Designing an antibody Fv against a Desulfovibrio response regulatory domain

A helical glutamate, the first of three consecutive acidic residues, marks the site on this target, a response regulatory domain-containing protein from Desulfovibrio. All structures and binding outcomes here are computed, not measured.

Target sequence: MALRILLADDEKEFVETLAERLTLRGHATRVVYDGPSALAAVEDEVPDVAVLDLLMPGLPGDETLRRIKAAHPELPVILLTGHDAVDDTGVAPAAQAFACLTKPLSFAVFQETLEAAAQSARSGGVPSSQGGRL

Starting Fv: VH: EVQLVQSGAEVKKPGSSVKVSCKASGGNFRRSSVSWVRQAPGQGLEWMGVILIIYGRANYAQKFQGRVTITADESTSTAYMELSSLRSEDTAVYYCARVVPGPGPGRTTYWGQGTLVTVSS VL: NFMLTQPHSVSESPGKTVTISCTRSSGNSDYLLVQWYQQRPGSAPTTVIYENNKRPSGVPDRFSGSIDSSSNSASLTISGLKTEDEADYYCQSRDFESPIRVFGGGTKLTVL

In silico complex, binder last:
Amino acid sequence: MALRILLADDEKEFVETLAERLTLRGHATRVVYDGPSALAAVEDEVPDVAVLDLLMPGLPGDETLRRIKAAHPELPVILLTGHDAVDDTGVAPAAQAFACLTKPLSFAVFQETLEAAAQSARSGGVPSSQGGRL
Amino acid sequence: EVQLVQSGAEVKKPGSSVKVSCKASGGNFRRSSVSWVRQAPGQGLEWMGVILIIYGRANYAQKFQGRVTITADESTSTAYMELSSLRSEDTAVYYCARVVPGPGPGRTTYWGQGTLVTVSS
Amino acid sequence: NFMLTQPHSVSESPGKTVTISCTRSSGNSDYLLVQWYQQRPGSAPTTVIYENNKRPSGVPDRFSGSIDSSSNSASLTISGLKTEDEADYYCQSRDFESPIRVFGGGTKLTVL
Repeated sequence: MALRILLADDEKEFVETLAERLTLRGHATRVVYDGPSALAAVEDEVPDVAVLDLLMPGLPGDETLRRIKAAHPELPVILLTGHDAVDDTGVAPAAQAFACLTKPLSFAVFQETLEAAAQSARSGGVPSSQGGRL
Repeated sequence: EVQLVQSGAEVKKPGSSVKVSCKASGGNFRRSSVSWVRQAPGQGLEWMGVILIIYGRANYAQKFQGRVTITADESTSTAYMELSSLRSEDTAVYYCARVVPGPGPGRTTYWGQGTLVTVSS
Repeated sequence: NFMLTQPHSVSESPGKTVTISCTRSSGNSDYLLVQWYQQRPGSAPTTVIYENNKRPSGVPDRFSGSIDSSSNSASLTISGLKTEDEADYYCQSRDFESPIRVFGGGTKLTVL
């Protein structure tokens, strides 16, 4: 039930609020604000789940995901995306992601997705595409 | 508080194997990774491989693939590096290294004291 | 697979500033993430710069790091040189296409 969760999002108020809500539910959170910091954080202490915003400055969330999975293929990663970016990429960034969820985020769906991602890591990491839009 | 203590110096014959230990204290051993790096006399640092302890999965530099085995024992918080088919060129100081979040926002790499392995012909 | 190239040696007088370069081989244009290590003779390495430009606690602010993506390179700058800075310095980066790390060849800093 208690998970260690890495949250990476450059929208500081959003991600810090999300972290507070997860902490109230008994989870341990680590918050970073860009892709390079997320890469470093995973290397420091492997989380149970990583949550990445798709649109981050410097290194986008899909590029951060690819690099995480190259070194940590067992780590489930959830992408968060806004409406304005999802349909225009033409890319399948979710191919290595456990799920993609659309902002604004339903916390109930987010909690269910986190628990499913953590369970998939224990079961050999079979991806699910049931999250948000895709 | 994070500390890495390695096993003592060894003298080995060509063709044999060596297994160096690295006992960790402090931090979260299970969720960390431990790298192995060697340094031949008068030479630079050479990365050998890493273990992702929580997954029990090691990754090796291509040069050492097939000769090196890196393992960890969570119950003793100890990582191991075994190098087989030793040659005189394997004479080096072998280091373990671990990246840990520091106090506050800081990060650092902690290094063991090094283990001299001498392969004498 | 990539390489990191450093000058073999640099020297400078006490009180002056030195810059040590670290250039990644041209076949890699990925994001450059570099650490710098100091090694004194007979000792294990210690970190002086991580995440390109950050200092661990206890490292003097006269140590600074930077990257230049256009030249595919990183630099370690040491200002106000002291005789205790005489050491070997290594840059390290990783291959983001695999879980591989690479060290530069090392630079011997001599403080005259």

The prefixes H: and L: mark the binder's heavy and light chains, and target residues have no prefix. Numbering runs sequentially along each chain. Each candidate is made from the best design so far, called the reference, and compared with it.

H:R31, in CDR-H1, forms a salt bridge with D48, hydrogen bonds to the V46 backbone and lies against R4 and E45. True or false: H:R31F is predicted to bind less tightly than the starting design.

Result: True, by a wide margin. The candidate cannot be placed reliably on the target. Losing the arginine's polar bonds probably outweighs any relief from repulsion by R4.

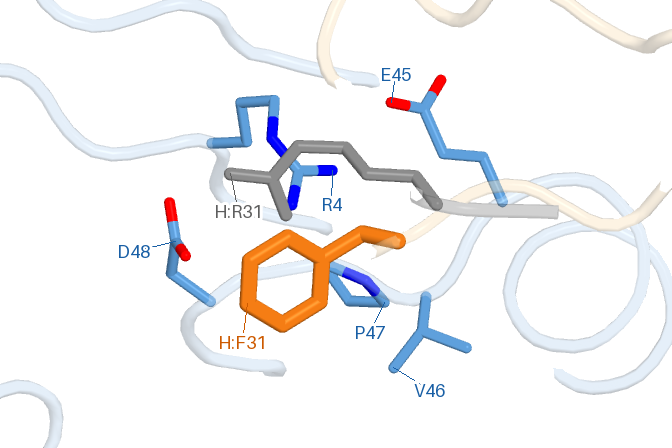
H:R31F near R4, V46 and D48, with the old side chain gray, the new one orange and target residues blue. The close-ups each come from a single predicted structure, whose polar contacts are dashed; the description keeps to bonds found in a majority of the models.

H:Y55 rests against V46 and E74, while L:S98 grazes A70. How is binding affected when they change along with H:R31, in H:R31K + H:Y55I + L:S98N?

Result: Very negatively in the prediction, with no dependable binding position. Lysine keeps the charge but may not reproduce arginine's hydrogen bonds, although any of the mutations could be responsible.

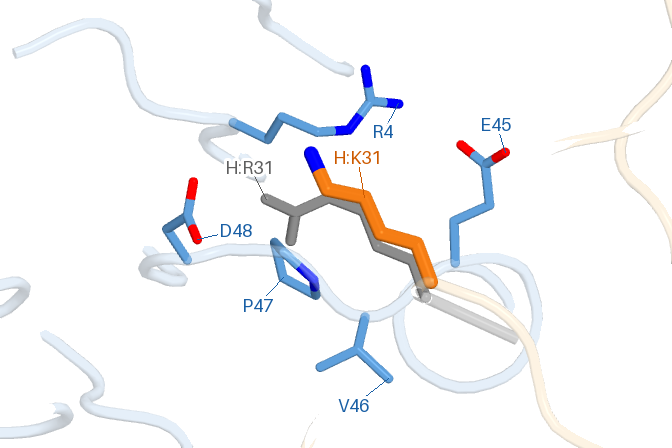
H:R31K near R4, V46 and D48, with the candidate laid onto the reference pose.

H:S33 only brushes E43. Would H:S33I likely compromise the binder's hold?

Result: Unlikely; the predicted hold tightens, and this becomes the reference. Isoleucine packs against E43 and V46, apparently filling space that serine leaves open in this pose.

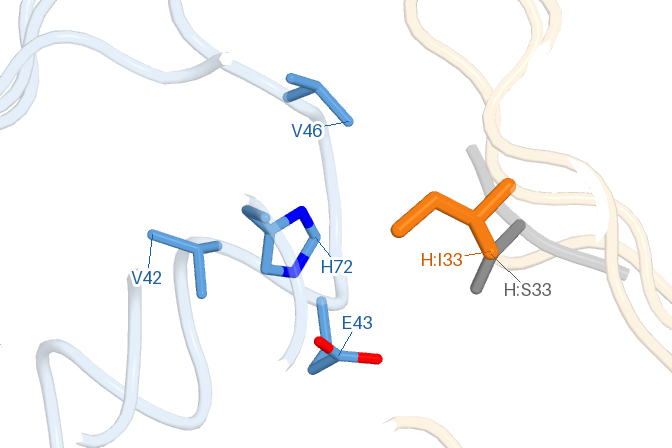
H:S33I beside V42, E43, V46 and H72.

H:I33 now touches E43 and V46, and H:L52 in CDR-H2 touches H72. What is the net effect of H:I33S + H:L52I?

Result: A predicted gain, and a new reference. The restored serine again has little contact, and H:I52 still meets H72. Only H:L52I separates this candidate from the start, so it earns the credit, though the contacts do not explain why.

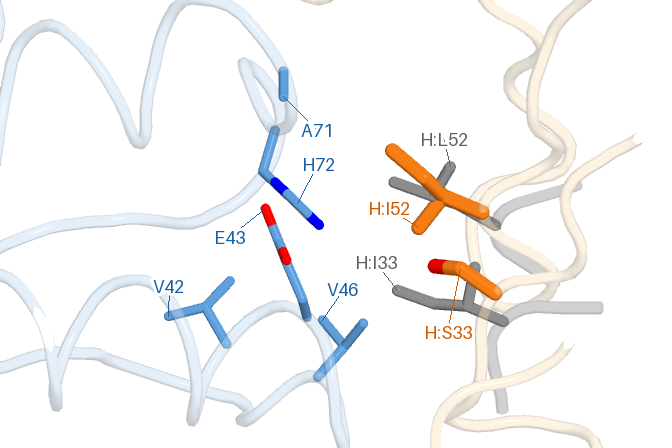
H:I33S + H:L52I near E43, V46 and H72.

H:R107, in CDR-H3, lies against D44 and forms a salt bridge with it. Would you keep H:R107Y or drop it?

Result: Keep it as the reference; predicted binding improves. Tyrosine packs against R30, plausibly a better neighbor for a ring than for another positive charge. The pose also shifts: H:R31 and H:S33 gain hydrogen bonds to the backbones of P47 and E43 respectively, while H:I52 leaves H72 and H:Y55 leaves E74.

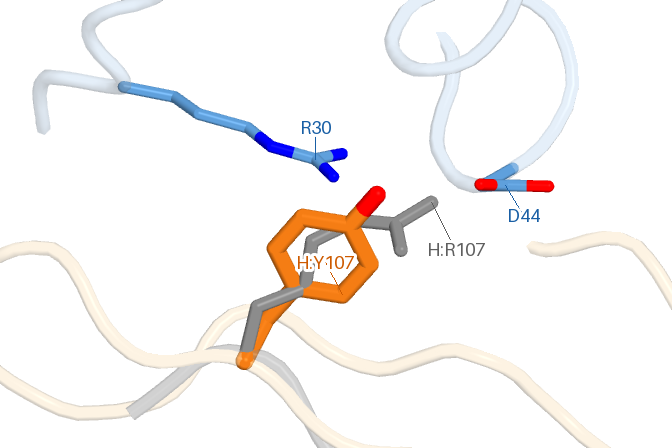
H:R107Y near R30 and D44, with the old binder laid onto the new pose.

H:I54 contacts V46, H:V100 has no lasting target contact, and H:P101 skims E45. True or false: H:I54M + H:V100S + H:P101Y is predicted to bind less tightly than the reference.

Result: False; predicted binding is tighter, and all three carry forward. H:M54 keeps the V46 contact and H:S100 just reaches E45. H:Y101 lies against R30 and hydrogen bonds to E45 through its own backbone, which proline, lacking an amide hydrogen, cannot do. That may help, but no mutation is tested alone.

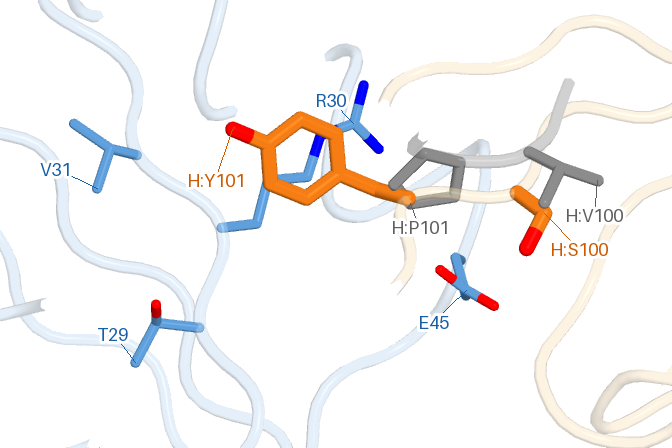
H:V100S + H:P101Y beside T29, R30, V31 and E45.

H:S32 lightly touches D44 and E45, H:S33 hydrogen bonds to the backbones of E43 and D44, and H:I52 rests on E43. How is binding affected by H:S32Y + H:S33H + H:I52Y?

Result: Predicted binding falls sharply, and no trustworthy pose emerges. The rings probably crowd the acidic stretch, though their separate effects are unknown.

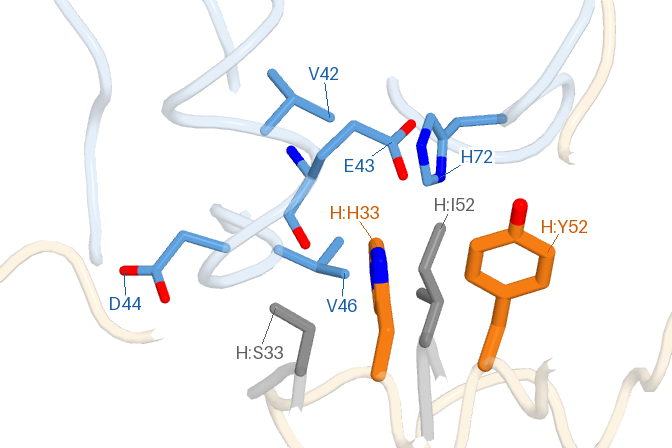
H:S33H + H:I52Y near E43, D44, V46 and H72.

With H:S33 bonded to the E43 and D44 backbones, would H:S33I likely compromise the hold of this reference?

Result: Yes, severely in the prediction, leaving the binder's placement uncertain. The same mutation helps before the pose shifts. Serine now seems to fit closely, where isoleucine would add bulk and remove a bonding hydroxyl.

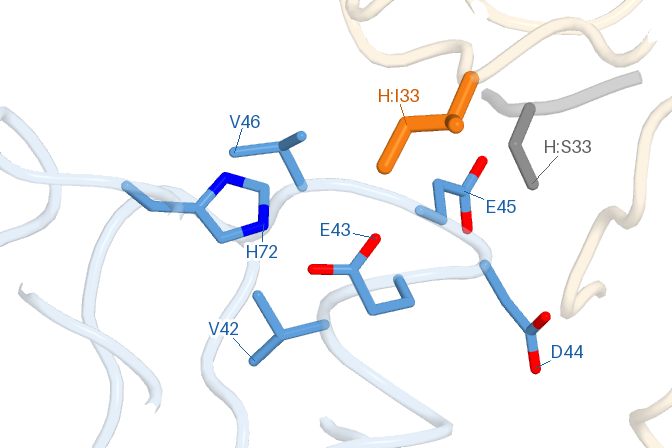
H:S33I beside E43, D44, E45 and V46.

H:Y101 contacts R30, and its backbone bonds to E45. What is the net effect of H:Y101F?

Result: A predicted loss, so tyrosine stays. Phenylalanine keeps those interactions and adds packing with R4, T29 and E45, but H:I52 loses E43, and L:L33 loses P36 and S37. Removing the hydroxyl may let the ring settle differently, at a cost elsewhere.

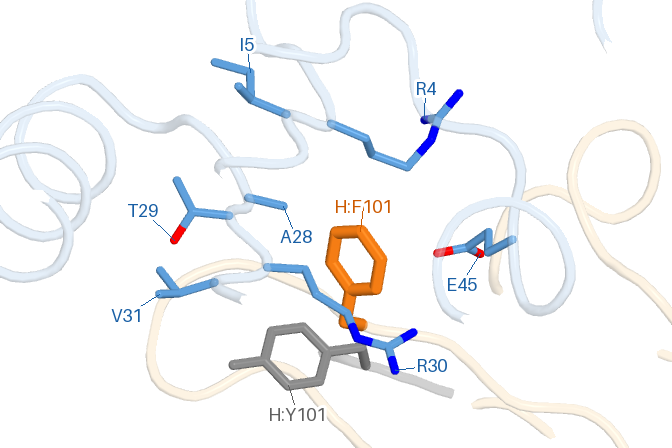
H:Y101F among R4, T29, R30 and E45.

H:I52 sits against E43. Would you keep H:I52L or drop it?

Result: Drop it; predicted binding suffers. Leucine meets V46 instead. Despite new heavy-chain contacts, including a salt bridge from H:R57 to E43, the light chain loses packing at P36, S37 and L59. Isoleucine wins in both backgrounds, suggesting that its branching fits better.

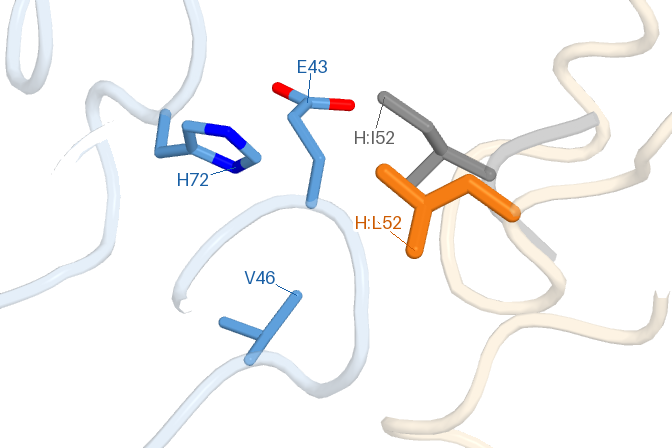
H:I52L near E43, V46 and H72.

L:F96, in CDR-L3, covers P36 and L39. True or false: L:F96W is predicted to bind less tightly than the reference.

Result: True, and the predicted loss is large. Tryptophan touches L39 and L59 but leaves P36, while L:Y31 moves from L59 to G58. The salt bridges from L:R94 to D44 and from L:E97 to R67 disappear. The larger ring may compete with L:Y31 for room.

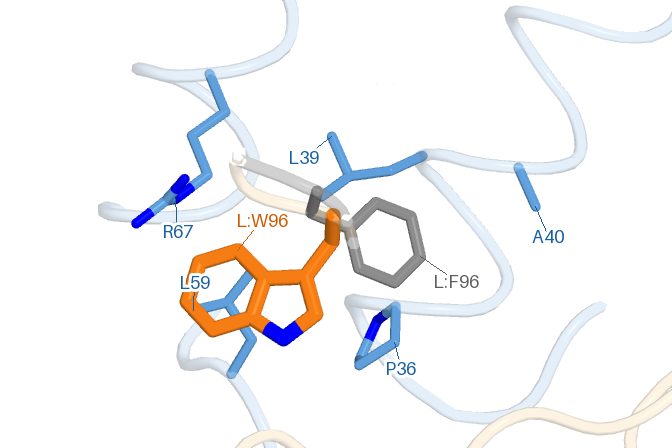
L:F96W beside P36, L39, L59 and R67.

L:E51, in CDR-L2, touches S37. How is binding affected by L:E51M?

Result: Hardly at all in the prediction, so the reference stands. Methionine keeps S37 and adds V32, but L:L33 loses S37 and L:K54 loses its hydrogen bond to the V31 backbone. The changes may cancel.

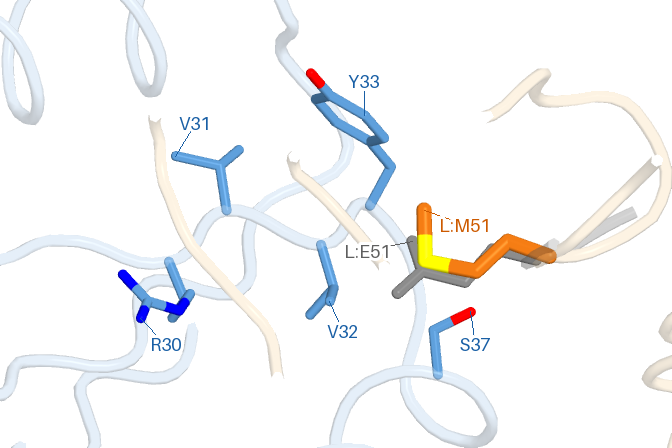
L:E51M near V31, V32 and S37.

L:Y31 lies against L59 and R67 and hydrogen bonds to the latter, while L:F96 touches P36 and L39. Would L:Y31E + L:F96W likely compromise the hold?

Result: Unlikely; the predicted hold is about the same, and the reference stays. L:E31 forms a salt bridge with R67, and L:W96 covers P36, L39 and A40. Replacing the tyrosine offsets tryptophan's penalty, perhaps by making room, perhaps through the new charge pair.

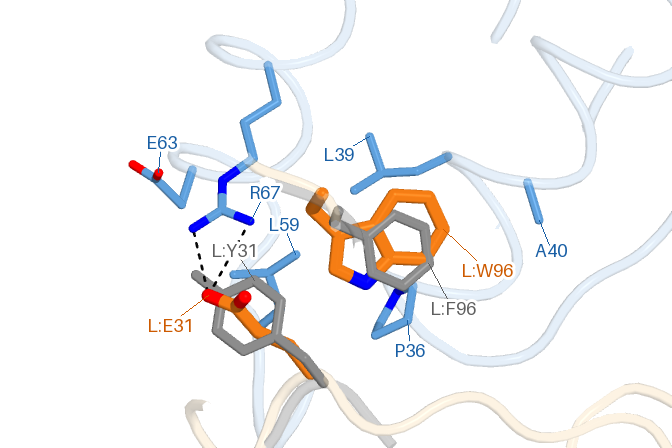
L:Y31E + L:F96W near P36, L39, A40 and R67.

In the reference, L:Y31 engages L59 and R67, and L:E51 meets S37. What is the net effect of L:Y31L + L:E51W?

Result: No clear predicted effect, and neither mutation carries forward. Leucine keeps only L59, while tryptophan spans V32, S37 and A41. The added packing may balance the lost R67 contacts and the lost bond from L:K54 to V31.

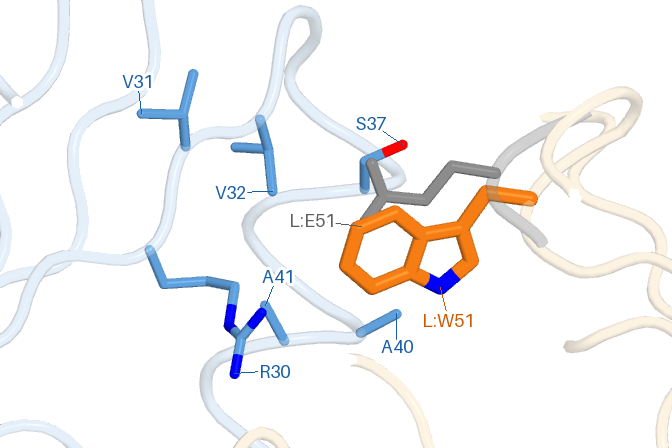
L:E51W beside V32, S37 and A41.

H:S33 bonds to the E43 and D44 backbones, and L:L33, in CDR-L1, rests on P36 and S37. Would you keep H:S33Y + L:L33N or drop it?

Result: Drop it; predicted binding suffers greatly, and the complex has no reliable arrangement. Tyrosine is probably too large here, though polar asparagine could also cost packing.

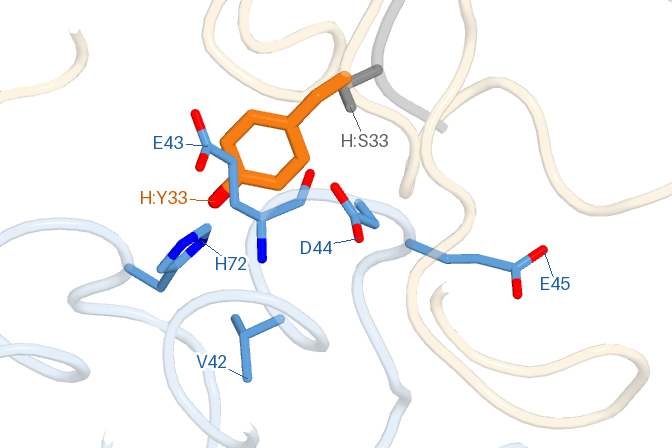
H:S33Y near E43, D44 and E45, with the candidate laid onto the reference pose.

The best design overall carries H:L52I + H:I54M + H:V100S + H:P101Y + H:R107Y. Its interface is modelled with confidence, and its predicted binding is far better than that of the start.

Final Fv: VH: EVQLVQSGAEVKKPGSSVKVSCKASGGNFRRSSVSWVRQAPGQGLEWMGVIIIMYGRANYAQKFQGRVTITADESTSTAYMELSSLRSEDTAVYYCARVSYGPGPGYTTYWGQGTLVTVSS VL: NFMLTQPHSVSESPGKTVTISCTRSSGNSDYLLVQWYQQRPGSAPTTVIYENNKRPSGVPDRFSGSIDSSSNSASLTISGLKTEDEADYYCQSRDFESPIRVFGGGTKLTVL

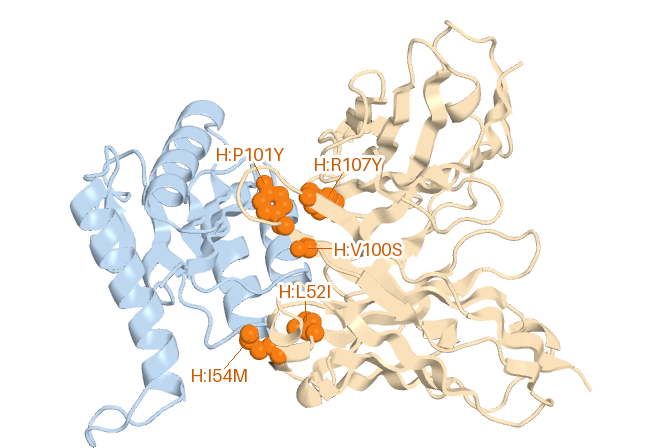
The final complex, with the target pale blue, the binder pale orange and side chains that differ from the start as orange spheres.

The predictions favor a binder that meets the target's acids with arginine: H:R31 at D48, and the untested L:R94 and L:R101 at E43 and D44. In the final pose they favor a small, hydrogen-bonding serine at H:33 and isoleucine at H:52, both beside E43. Near R30, tyrosine is preferred over phenylalanine at H:101 and over arginine at H:107. Phenylalanine at L:96 suits the nonpolar P36 and L39, while L:31 and L:51 accept other side chains without net gain.

The predictions argue against replacing H:R31, adding bulk around H:S33 once it bonds to the target backbone, and pairing L:W96 with L:Y31. They also disfavor extra local packing that comes at the expense of contacts elsewhere in the interface.